# Mutating a nanobody against a DUF3630 family protein

The starting design was a nanobody (VHH) of 121 residues, set with all three CDR loops against a DUF3630 family protein from Gammaproteobacteria. All structures here were predicted, and every verdict on binding was computed from them rather than measured.

Target: MNVIYKDERRENGAVKYHVNGLEDSEFFDTLVAFLVKQYNAEIIMRSDGITSRVWQLKINDEILTLEHQEDIGNCFYSNTPAGDSALMQTIASDLESRLKDVPYE

Starting nanobody: QVQLVETGGGSVQAGDSLTLSCAASERLGSFYAIGWYRQVPGKEREPVAALRIFDSRTNYADSVEGRFTISRDNAKNTMYLRMSSLKPEDTAVYYCAAGRVSLVDEPRYYWGQGTQVTVSS

Co-folded model of the target and the binder:
């Protein structure tokens, strides 16, 4: 079972990468710290509401949107016109590997 | 602040069963893993059972595998440890735990205050 899963899209929209579980706002902060440390992300926009958080992070020349919603959890996606990118796939694969390697005994 | 509260400990005889409960102050879905640990005086706290939240995969100490079962009820924010075929060597203080992942540092664990289980011959 994957920790990171994609939305299937039927129209021209971003491919959203969802985190299975880890649904709280504290894990959103963990994702930000991870992207800053591991990918040298720069936070360029923060929008925090009552039930949601939407931040944009710049990694090299690409902008990634990171979202948290109270009833959904955490996801991220590319702001490119294609709605996906090699960077998003790399981040998703990296997160999958790291999260599956966390000891839980 | 995450709070975990154990209940269900007590004194039983060898061969008996006992179920421990641990209520969490927030949704279990926010954690990466939940589990039970135990400690005998003068020894280090040792893992007993763990459950990884996203896929419900379980892990047990060799000494309890086949006798103990970890489970959860998400609607009640509660985890359980069903202990069967109890032995005197299972006597310990049992702690529930919940873990959050950091990705950049070590995982953070939250602990209950513990509940005593005593198994007499």
């Amino acid at each position: 079972m994957n920790v990171i899963y994609k939305d299937e899209r039927r129209e021209n929209g971003a491919v959203k990468y969802h985190v299975n579980g880890l649904e709280d706002s504290e894990f959103f902060d963990t994702l930000v710290a991870f992207l800053v440390k591991q990918y040298n992300a720069e936070i360029i926009m923060r929008s925090d509401g009552i039930t949601s958080r939407v931040w944009q992070l710049k990694i090299n020349d690409e902008i990634l949107t990171l979202e948290h919603q109270e009833d959904i959890g955490n996801c991220f996606y590319s702001n490119t016109p294609a709605g996906d990118s090699a960077l998003m796939q790399t981040i998703a694969s990296d997160l999958e590997s790291r999260l599956k390697d966390v000891p839980y005994e | 602040q995450v709070q975990l509260v154990e209940t269900g400990g007590g004194s039983v005889q060898a061969g008996d069963s006992l179920t421990l409960s641990c209520a969490a102050s927030e949704r279990l879905g926010s954690f990466y893993a939940i589990g039970w640990y135990r400690q005998v005086p003068g020894k280090e706290r040792e893992p007993v059972a763990a459950l990884r939240i996203f896929d419900s995969r379980t892990n047990y100490a060799d000494s309890v595998e086949g006798r103990f079962t970890i489970s959860r009820d998400n609607a009640k924010n509660t985890m359980y440890l069903r202990m069967s075929s109890l032995k005197p060597e299972d006597t310990a203080v049992y702690y529930c735990a919940a873990g959050r992942v950091s990705l950049v540092d070590e995982p953070r664990y939250y602990w209950g205050q513990g509940t005593q289980v005593t198994v007499s011959s």

Numbering runs sequentially along each chain and follows no antibody scheme.

In CDR3, V101, L103 and V104 lay against a largely hydrophobic helical surface that included target F27, F34 and L99, while binder R100 paired with target D24 and E26. CDR1 ran alongside target L22 and D24, with binder Y32 reaching target L99 and V102. CDR2 touched both ends of the target chain, with F54 near the N-terminus and A50 and R52 against target Y104 in the C-terminal tail.

## Step 1: R100K

Binder R100 in CDR3, which formed salt bridges with target D24 and E26 and also leaned on the latter, became lysine. The modelled interface improved greatly, and the variant became the incumbent, the best design so far and the base for further mutations. Lysine kept both salt bridges without the packing. Its compact charged group may fit this acidic pair better, though the contacts do not explain so large a gain.

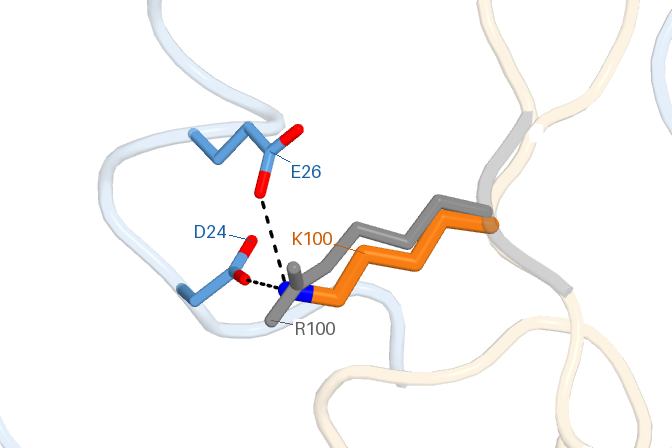
R100K beside target D24 and E26, with the old side chain gray, the new one orange and target residues blue. Each close-up shows one of several predicted models, with close polar atoms joined by dashes; a bond that most other predictions lack is treated as absent in the text.

## Step 2: V104L

Leucine replaced CDR3 V104, which rested on target A33, F34 and K37. The calculation favored the mutation, and it was carried forward. Leucine retained those contacts and reached target Q38, probably because its extra length covers more of the helix. Elsewhere, binder L103 met target L95, binder P107 met target V102, and binder Y109 hydrogen-bonded to the backbone of target P103.

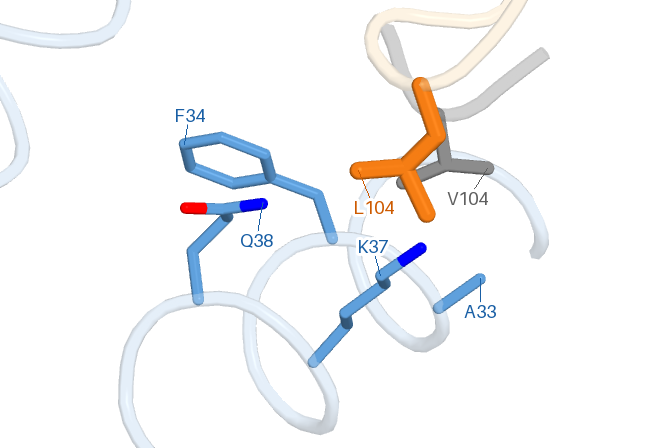
V104L against target A33, F34, K37 and Q38.

## Step 3: F54Y

In the incumbent, CDR2 F54 touched target N2, V3, N20 and K100, and its backbone hydrogen-bonded to that N20. Changing it to tyrosine left predicted binding about the same, and the incumbent stayed. Tyrosine packed only against target V3 and N20, and binder P107 lost target V102, so these lost contacts apparently mattered little.

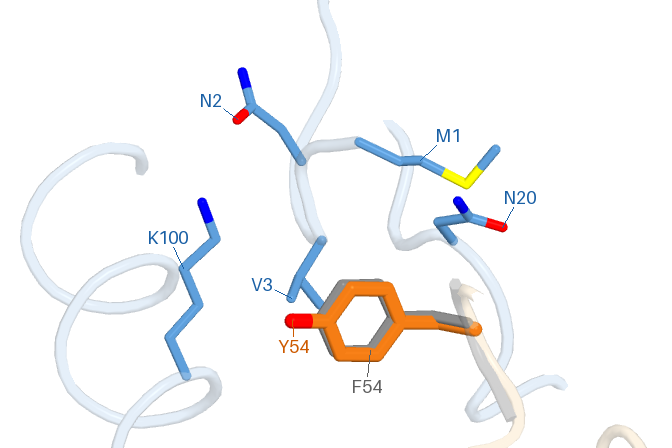
F54Y among target M1, N2, V3, N20 and K100.

## Step 4: R57G, V101I and L104V

CDR2 R57, which grazed target Y104, became glycine. In CDR3, V101, against target L22, F27, L99 and V102, became isoleucine, and L104, on the target helix from A33 to Q38, reverted to valine. By the model, the variant was far less likely to bind, and it was dropped.

Isoleucine lost target L22, and valine lost target A33 and Q38. Binder A50 and N59 also gave up contacts with the target's tail. Poorer packing is a plausible cause, but no single mutation can be blamed.

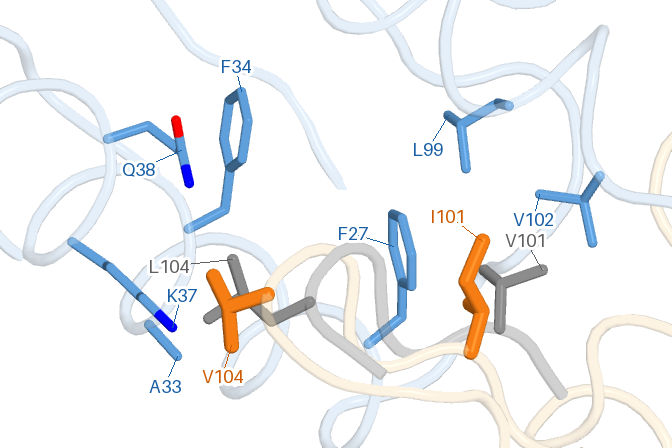
V101I and L104V with target F27, A33, F34, K37, Q38, L99 and V102.

## Step 5: S30R, R52E and L104W

Arginine replaced CDR1 S30 beside target D24, glutamate replaced CDR2 R52 on target Y104, and tryptophan replaced CDR3 L104 on the helix around target F34. The set was strongly disfavored by the calculation and discarded. The nanobody could not be placed reliably, so new contacts were unknown. Charge reversal or added bulk could each have contributed.

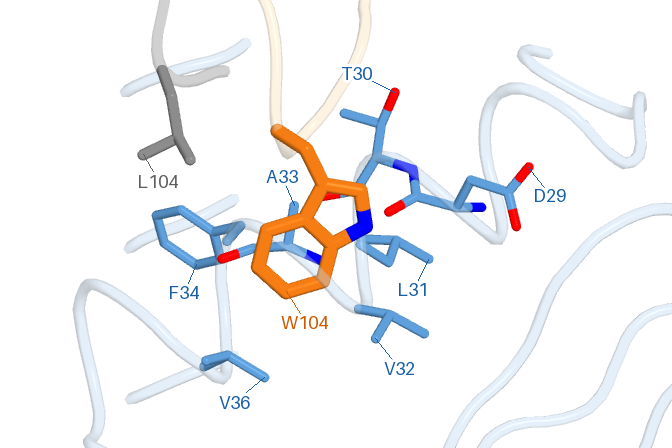
L104W laid onto the earlier design's pose, near target T30, A33 and F34.

## Step 6: L103V

CDR3 L103, nestled among target F27, T30, F34, L95 and L99, was shortened to valine. This was predicted to impair binding severely, and leucine was retained. No dependable pose emerged. Valine, shorter and branched near the backbone, probably cannot fill this hydrophobic pocket between helices.

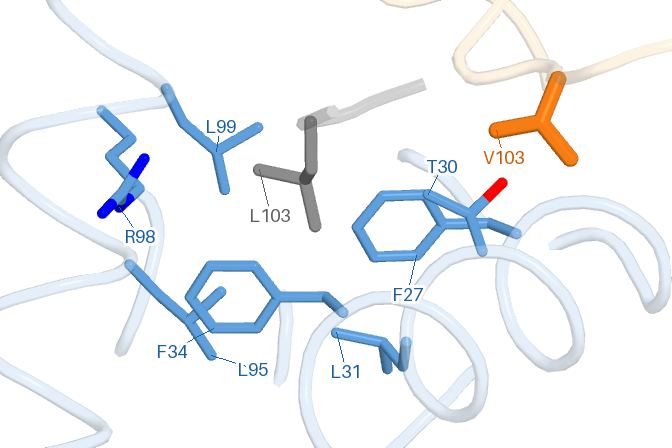
L103V laid onto the earlier design's pose, among target F27, T30, F34, L95 and L99.

## Step 7: F54D

Aspartate took the place of CDR2 F54, whose ring lay against target N2, V3, N20 and K100. The modelled interface deteriorated sharply, leaving the incumbent in place. The binding geometry became uncertain. A small charged group presumably covers this site poorly and is costly to strip of water.

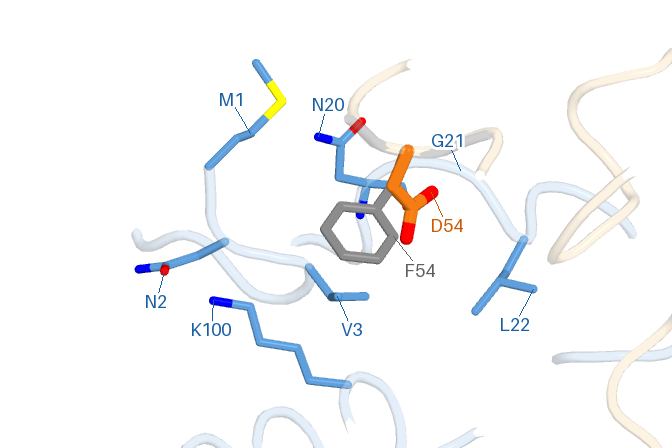
F54D laid onto the earlier design's pose, near target N2, V3, N20 and K100.

## Step 8: A50S

CDR2 A50, in contact with target Y104 and E105, became serine. The calculation was essentially indifferent, so alanine stayed. Serine still touched target Y104 and hydrogen-bonded to its backbone but lost target E105, while binder N59 shifted its hydrogen bond from that tyrosine's backbone to its side chain. The new bond may only have repaid the cost of burying a hydroxyl.

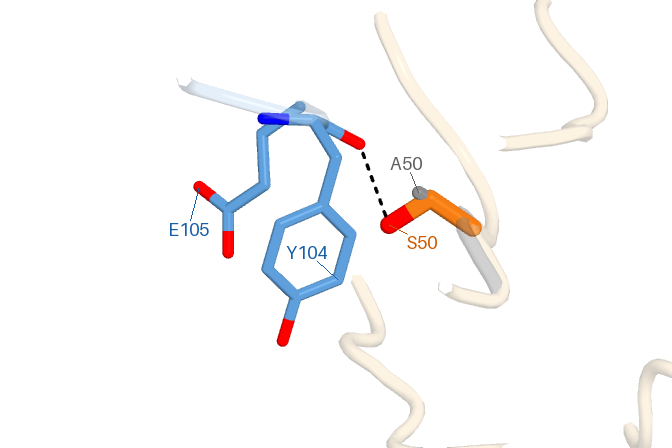
A50S beside target Y104 and E105.

## Step 9: S30A, F54L and K100S

CDR1 S30, next to target D24, became alanine; CDR2 F54, by the target's N-terminus, became leucine; and CDR3 K100, paired with target D24 and E26, became serine. The model rated this variant much less likely to bind, and it was set aside. It had no trustworthy pose. Losing the lysine's charge is one candidate explanation, although the three effects could not be separated.

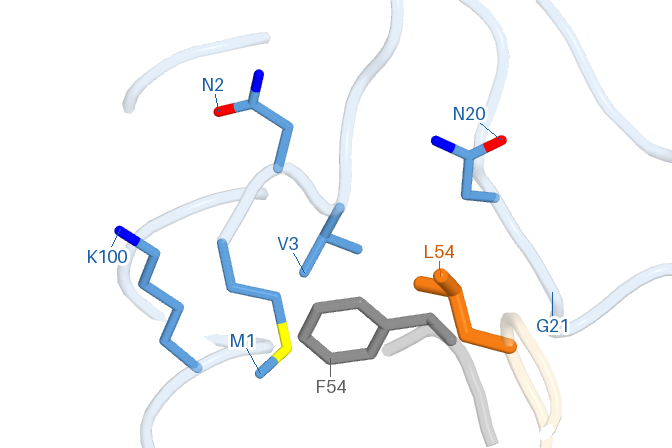
F54L near target N2, V3, N20 and K100.

## Step 10: K100E

Binder K100, the CDR3 partner of target D24 and E26, was changed to glutamate. The calculation heavily disfavored the exchange, and lysine remained. No arrangement of the chains was predicted with confidence. The likely reason is that a carboxylate facing two acidic residues turns attraction into repulsion.

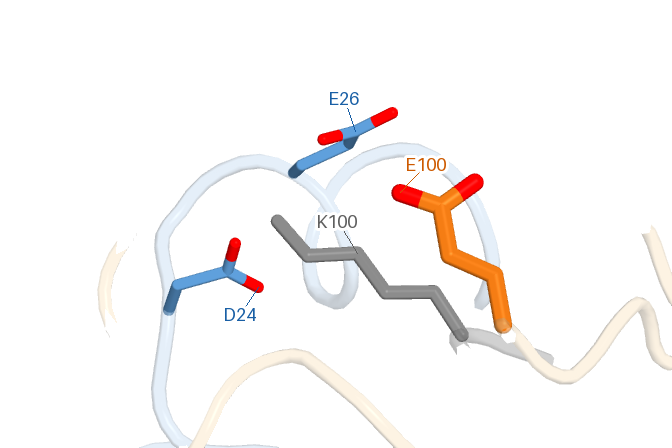
K100E opposite target D24 and E26.

## Step 11: Y109F

CDR3 Y109, hydrogen-bonded to the backbone of target P103, became phenylalanine. The mutation was predicted to impair binding and was not kept. Phenylalanine made no lasting target contact, and binder N59 lost its bond to the backbone of target Y104. The hydroxyl therefore seems to help hold the target's tail.

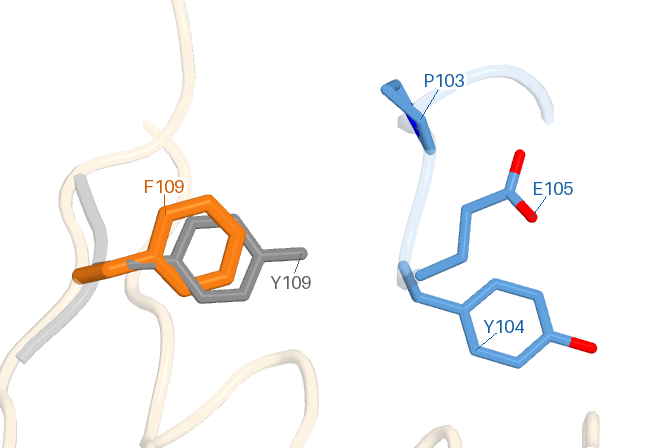
Y109F near target P103, Y104 and E105.

## Step 12: R52Q

Glutamine was substituted for CDR2 R52, which lay against target Y104. Binding became far less likely, by the model, and arginine was kept. The complex was too uncertain to yield contacts. Arginine's length, flat guanidinium group or positive charge may suit a tail that is both aromatic and acidic.

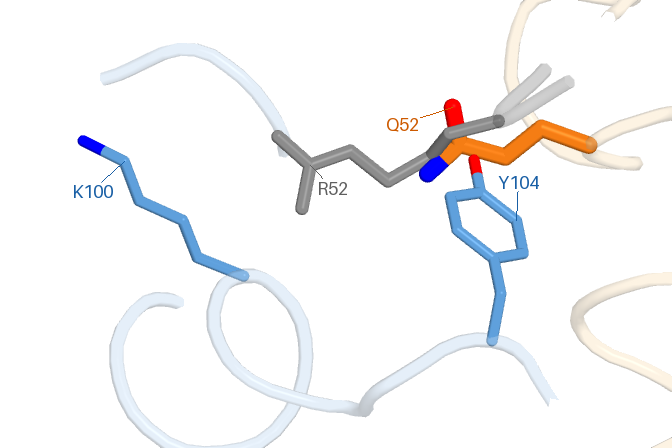
R52Q with target K100 and Y104.

## Step 13: Y110F

CDR3 Y110, which only brushed target E26, became phenylalanine. Predicted binding hardly moved, and the incumbent stood. The new ring had no persistent target contact, while binder R108 gained a salt bridge with target E26. Unlike its neighbor's, this hydroxyl appeared dispensable.

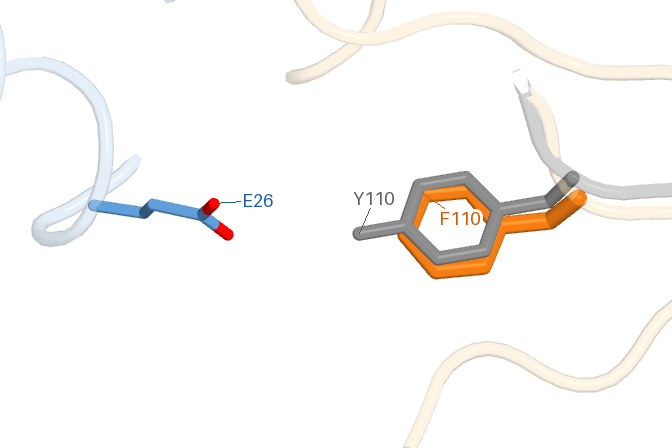
Y110F near target E26.

## Step 14: F54Y, R57I and G99I

In CDR2, F54, against target N2, V3, N20 and K100, became tyrosine, and R57, at the fringe of target Y104, became isoleucine. CDR3 G99, which had no stable target contact, also became isoleucine. The modelled interface improved, and all three mutations entered the incumbent.

Binder I99 and Y32 now packed against target Y104. Binder Y54 kept the old ring's packing partners and, along with binder Y32 and R52, hydrogen-bonded to the backbone of target K100. Binder I57 made no steady contact, and binder A50, R52 and N59 each lost a contact with the tail. Filling space beside target Y104 may have helped, but only F54Y had been tried alone, without clear effect, so the credit belongs to the set.

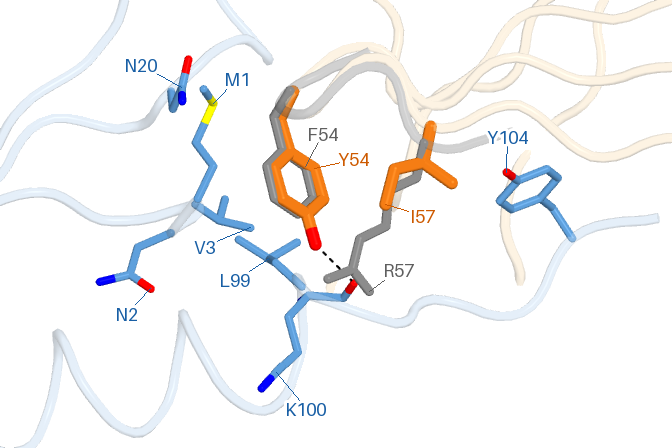
F54Y and R57I with target N2, V3, N20, K100 and Y104.

## Step 15: L104V

CDR3 L104, spanning target A33, F34, K37 and Q38, was returned to valine. The calculation disfavored this, and leucine stayed. Valine no longer reached target Q38, and binder Y32 and R52 lost hydrogen bonds to the target backbone, although the arginine regained target Y104. As in step 2, the longer side chain seemed to fit the helix better.

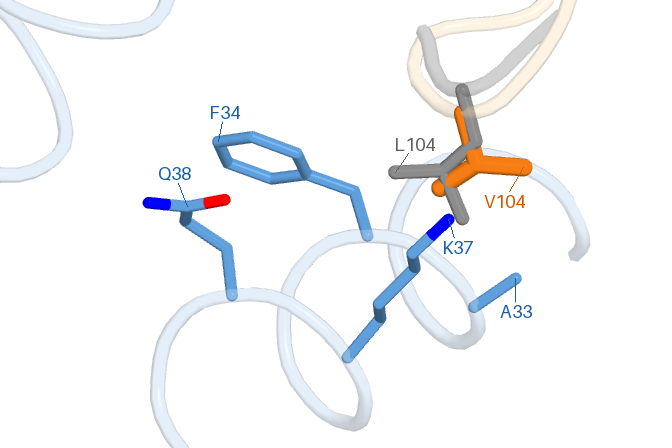
L104V against target A33, F34, K37 and Q38.

## Step 16: I99D

CDR3 I99, resting on target Y104, became aspartate. A large loss of binding was predicted, so isoleucine was retained. The model found no convincing placement for the variant. Burying a carboxylate against an aromatic ring, near the tail's own acids, is probably costly.

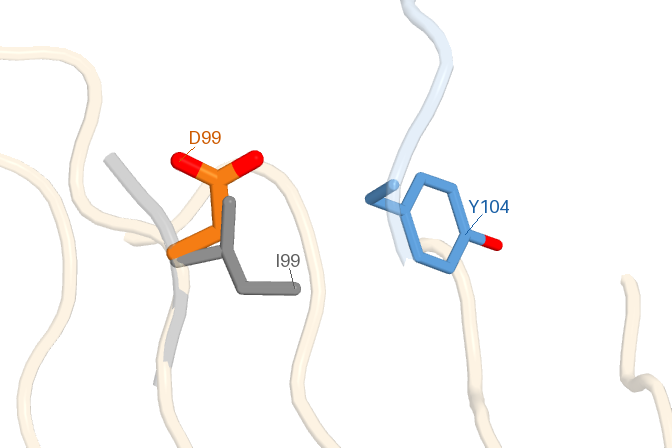
I99D laid onto the earlier design's pose, beside target Y104.

## Step 17: S30A

Alanine replaced CDR1 S30, which touched target D24. By the model, the variant was about as likely to bind as the incumbent, which was kept. Alanine preserved the contact, suggesting that the hydroxyl was unnecessary. A salt bridge between binder R108 and target E26 disappeared at no evident cost.

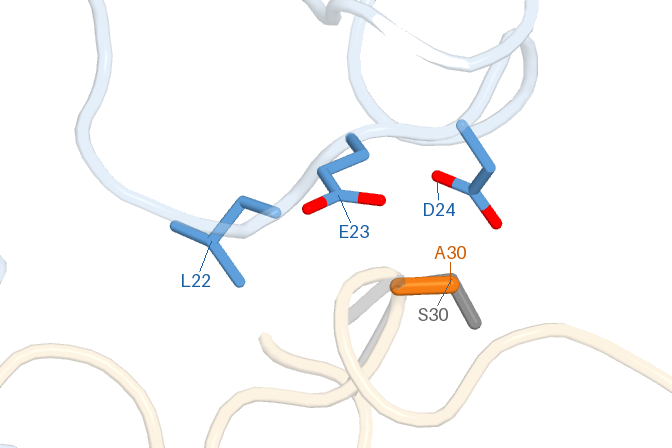
S30A alongside target L22, E23 and D24.

## Step 18: F31G

CDR1 F31, in only marginal contact with target L22, became glycine. The modelled interface deteriorated greatly, and the mutation was rejected. Glycine skimmed target L22, D24 and F27. Binder S30 gained contacts with target L22 and D24, and binder E26 no longer sat near the like charge of target D24, but binder R27 lost its salt bridges with target E23 and D71. These shifts suggest that the ring supported the shape of CDR1.

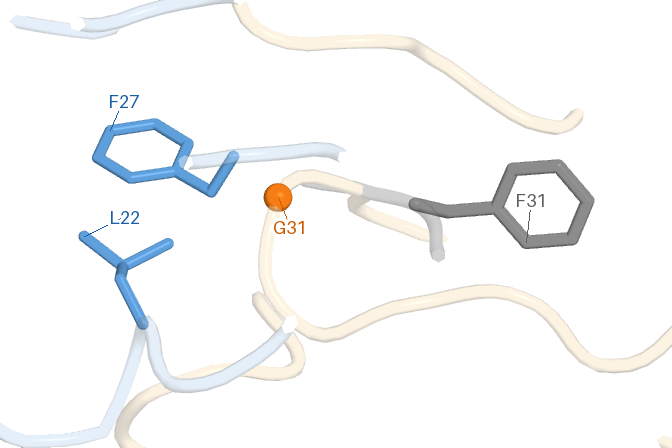
F31G near target L22 and F27, with the old binder laid onto the new pose.

## The resulting design

The best design was the incumbent from step 14, carrying F54Y, R57I, G99I, R100K and V104L. Its interface was predicted with confidence, and by the model it was far more likely to bind than the start.

Final nanobody: QVQLVETGGGSVQAGDSLTLSCAASERLGSFYAIGWYRQVPGKEREPVAALRIYDSITNYADSVEGRFTISRDNAKNTMYLRMSSLKPEDTAVYYCAAIKVSLLDEPRYYWGQGTQVTVSS

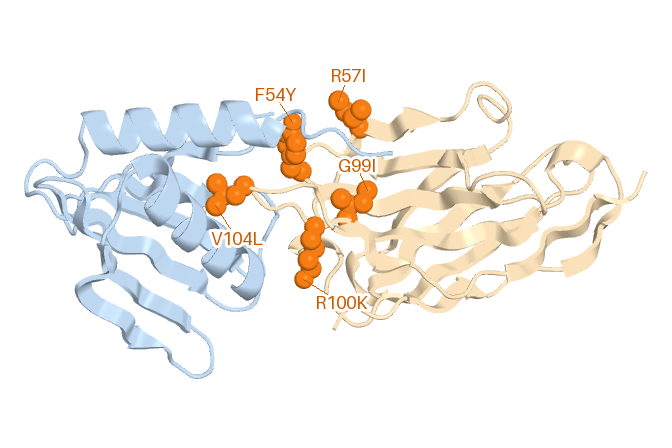
The final complex, with the target pale blue, the binder pale orange and side chains that differ from the start as orange spheres.

## What this target wants from a binder

On the target's helical face, the predictions favor leucine over valine at binder positions 103 and 104, especially 103. Opposite target D24 and E26, they favor lysine at binder position 100, even over arginine. Along the target's tail, they favor binder R52 and the hydroxyl of Y109, with I99 supported as part of a combination. Either phenylalanine or tyrosine suits binder position 54, and binder F31 is worth keeping despite its slight direct contact.

The calculations disfavor acidic side chains at binder positions 54, 99 and 100, glutamine at 52 and glycine at 31. They are largely indifferent to a hydroxyl at binder positions 30, 50 and 110.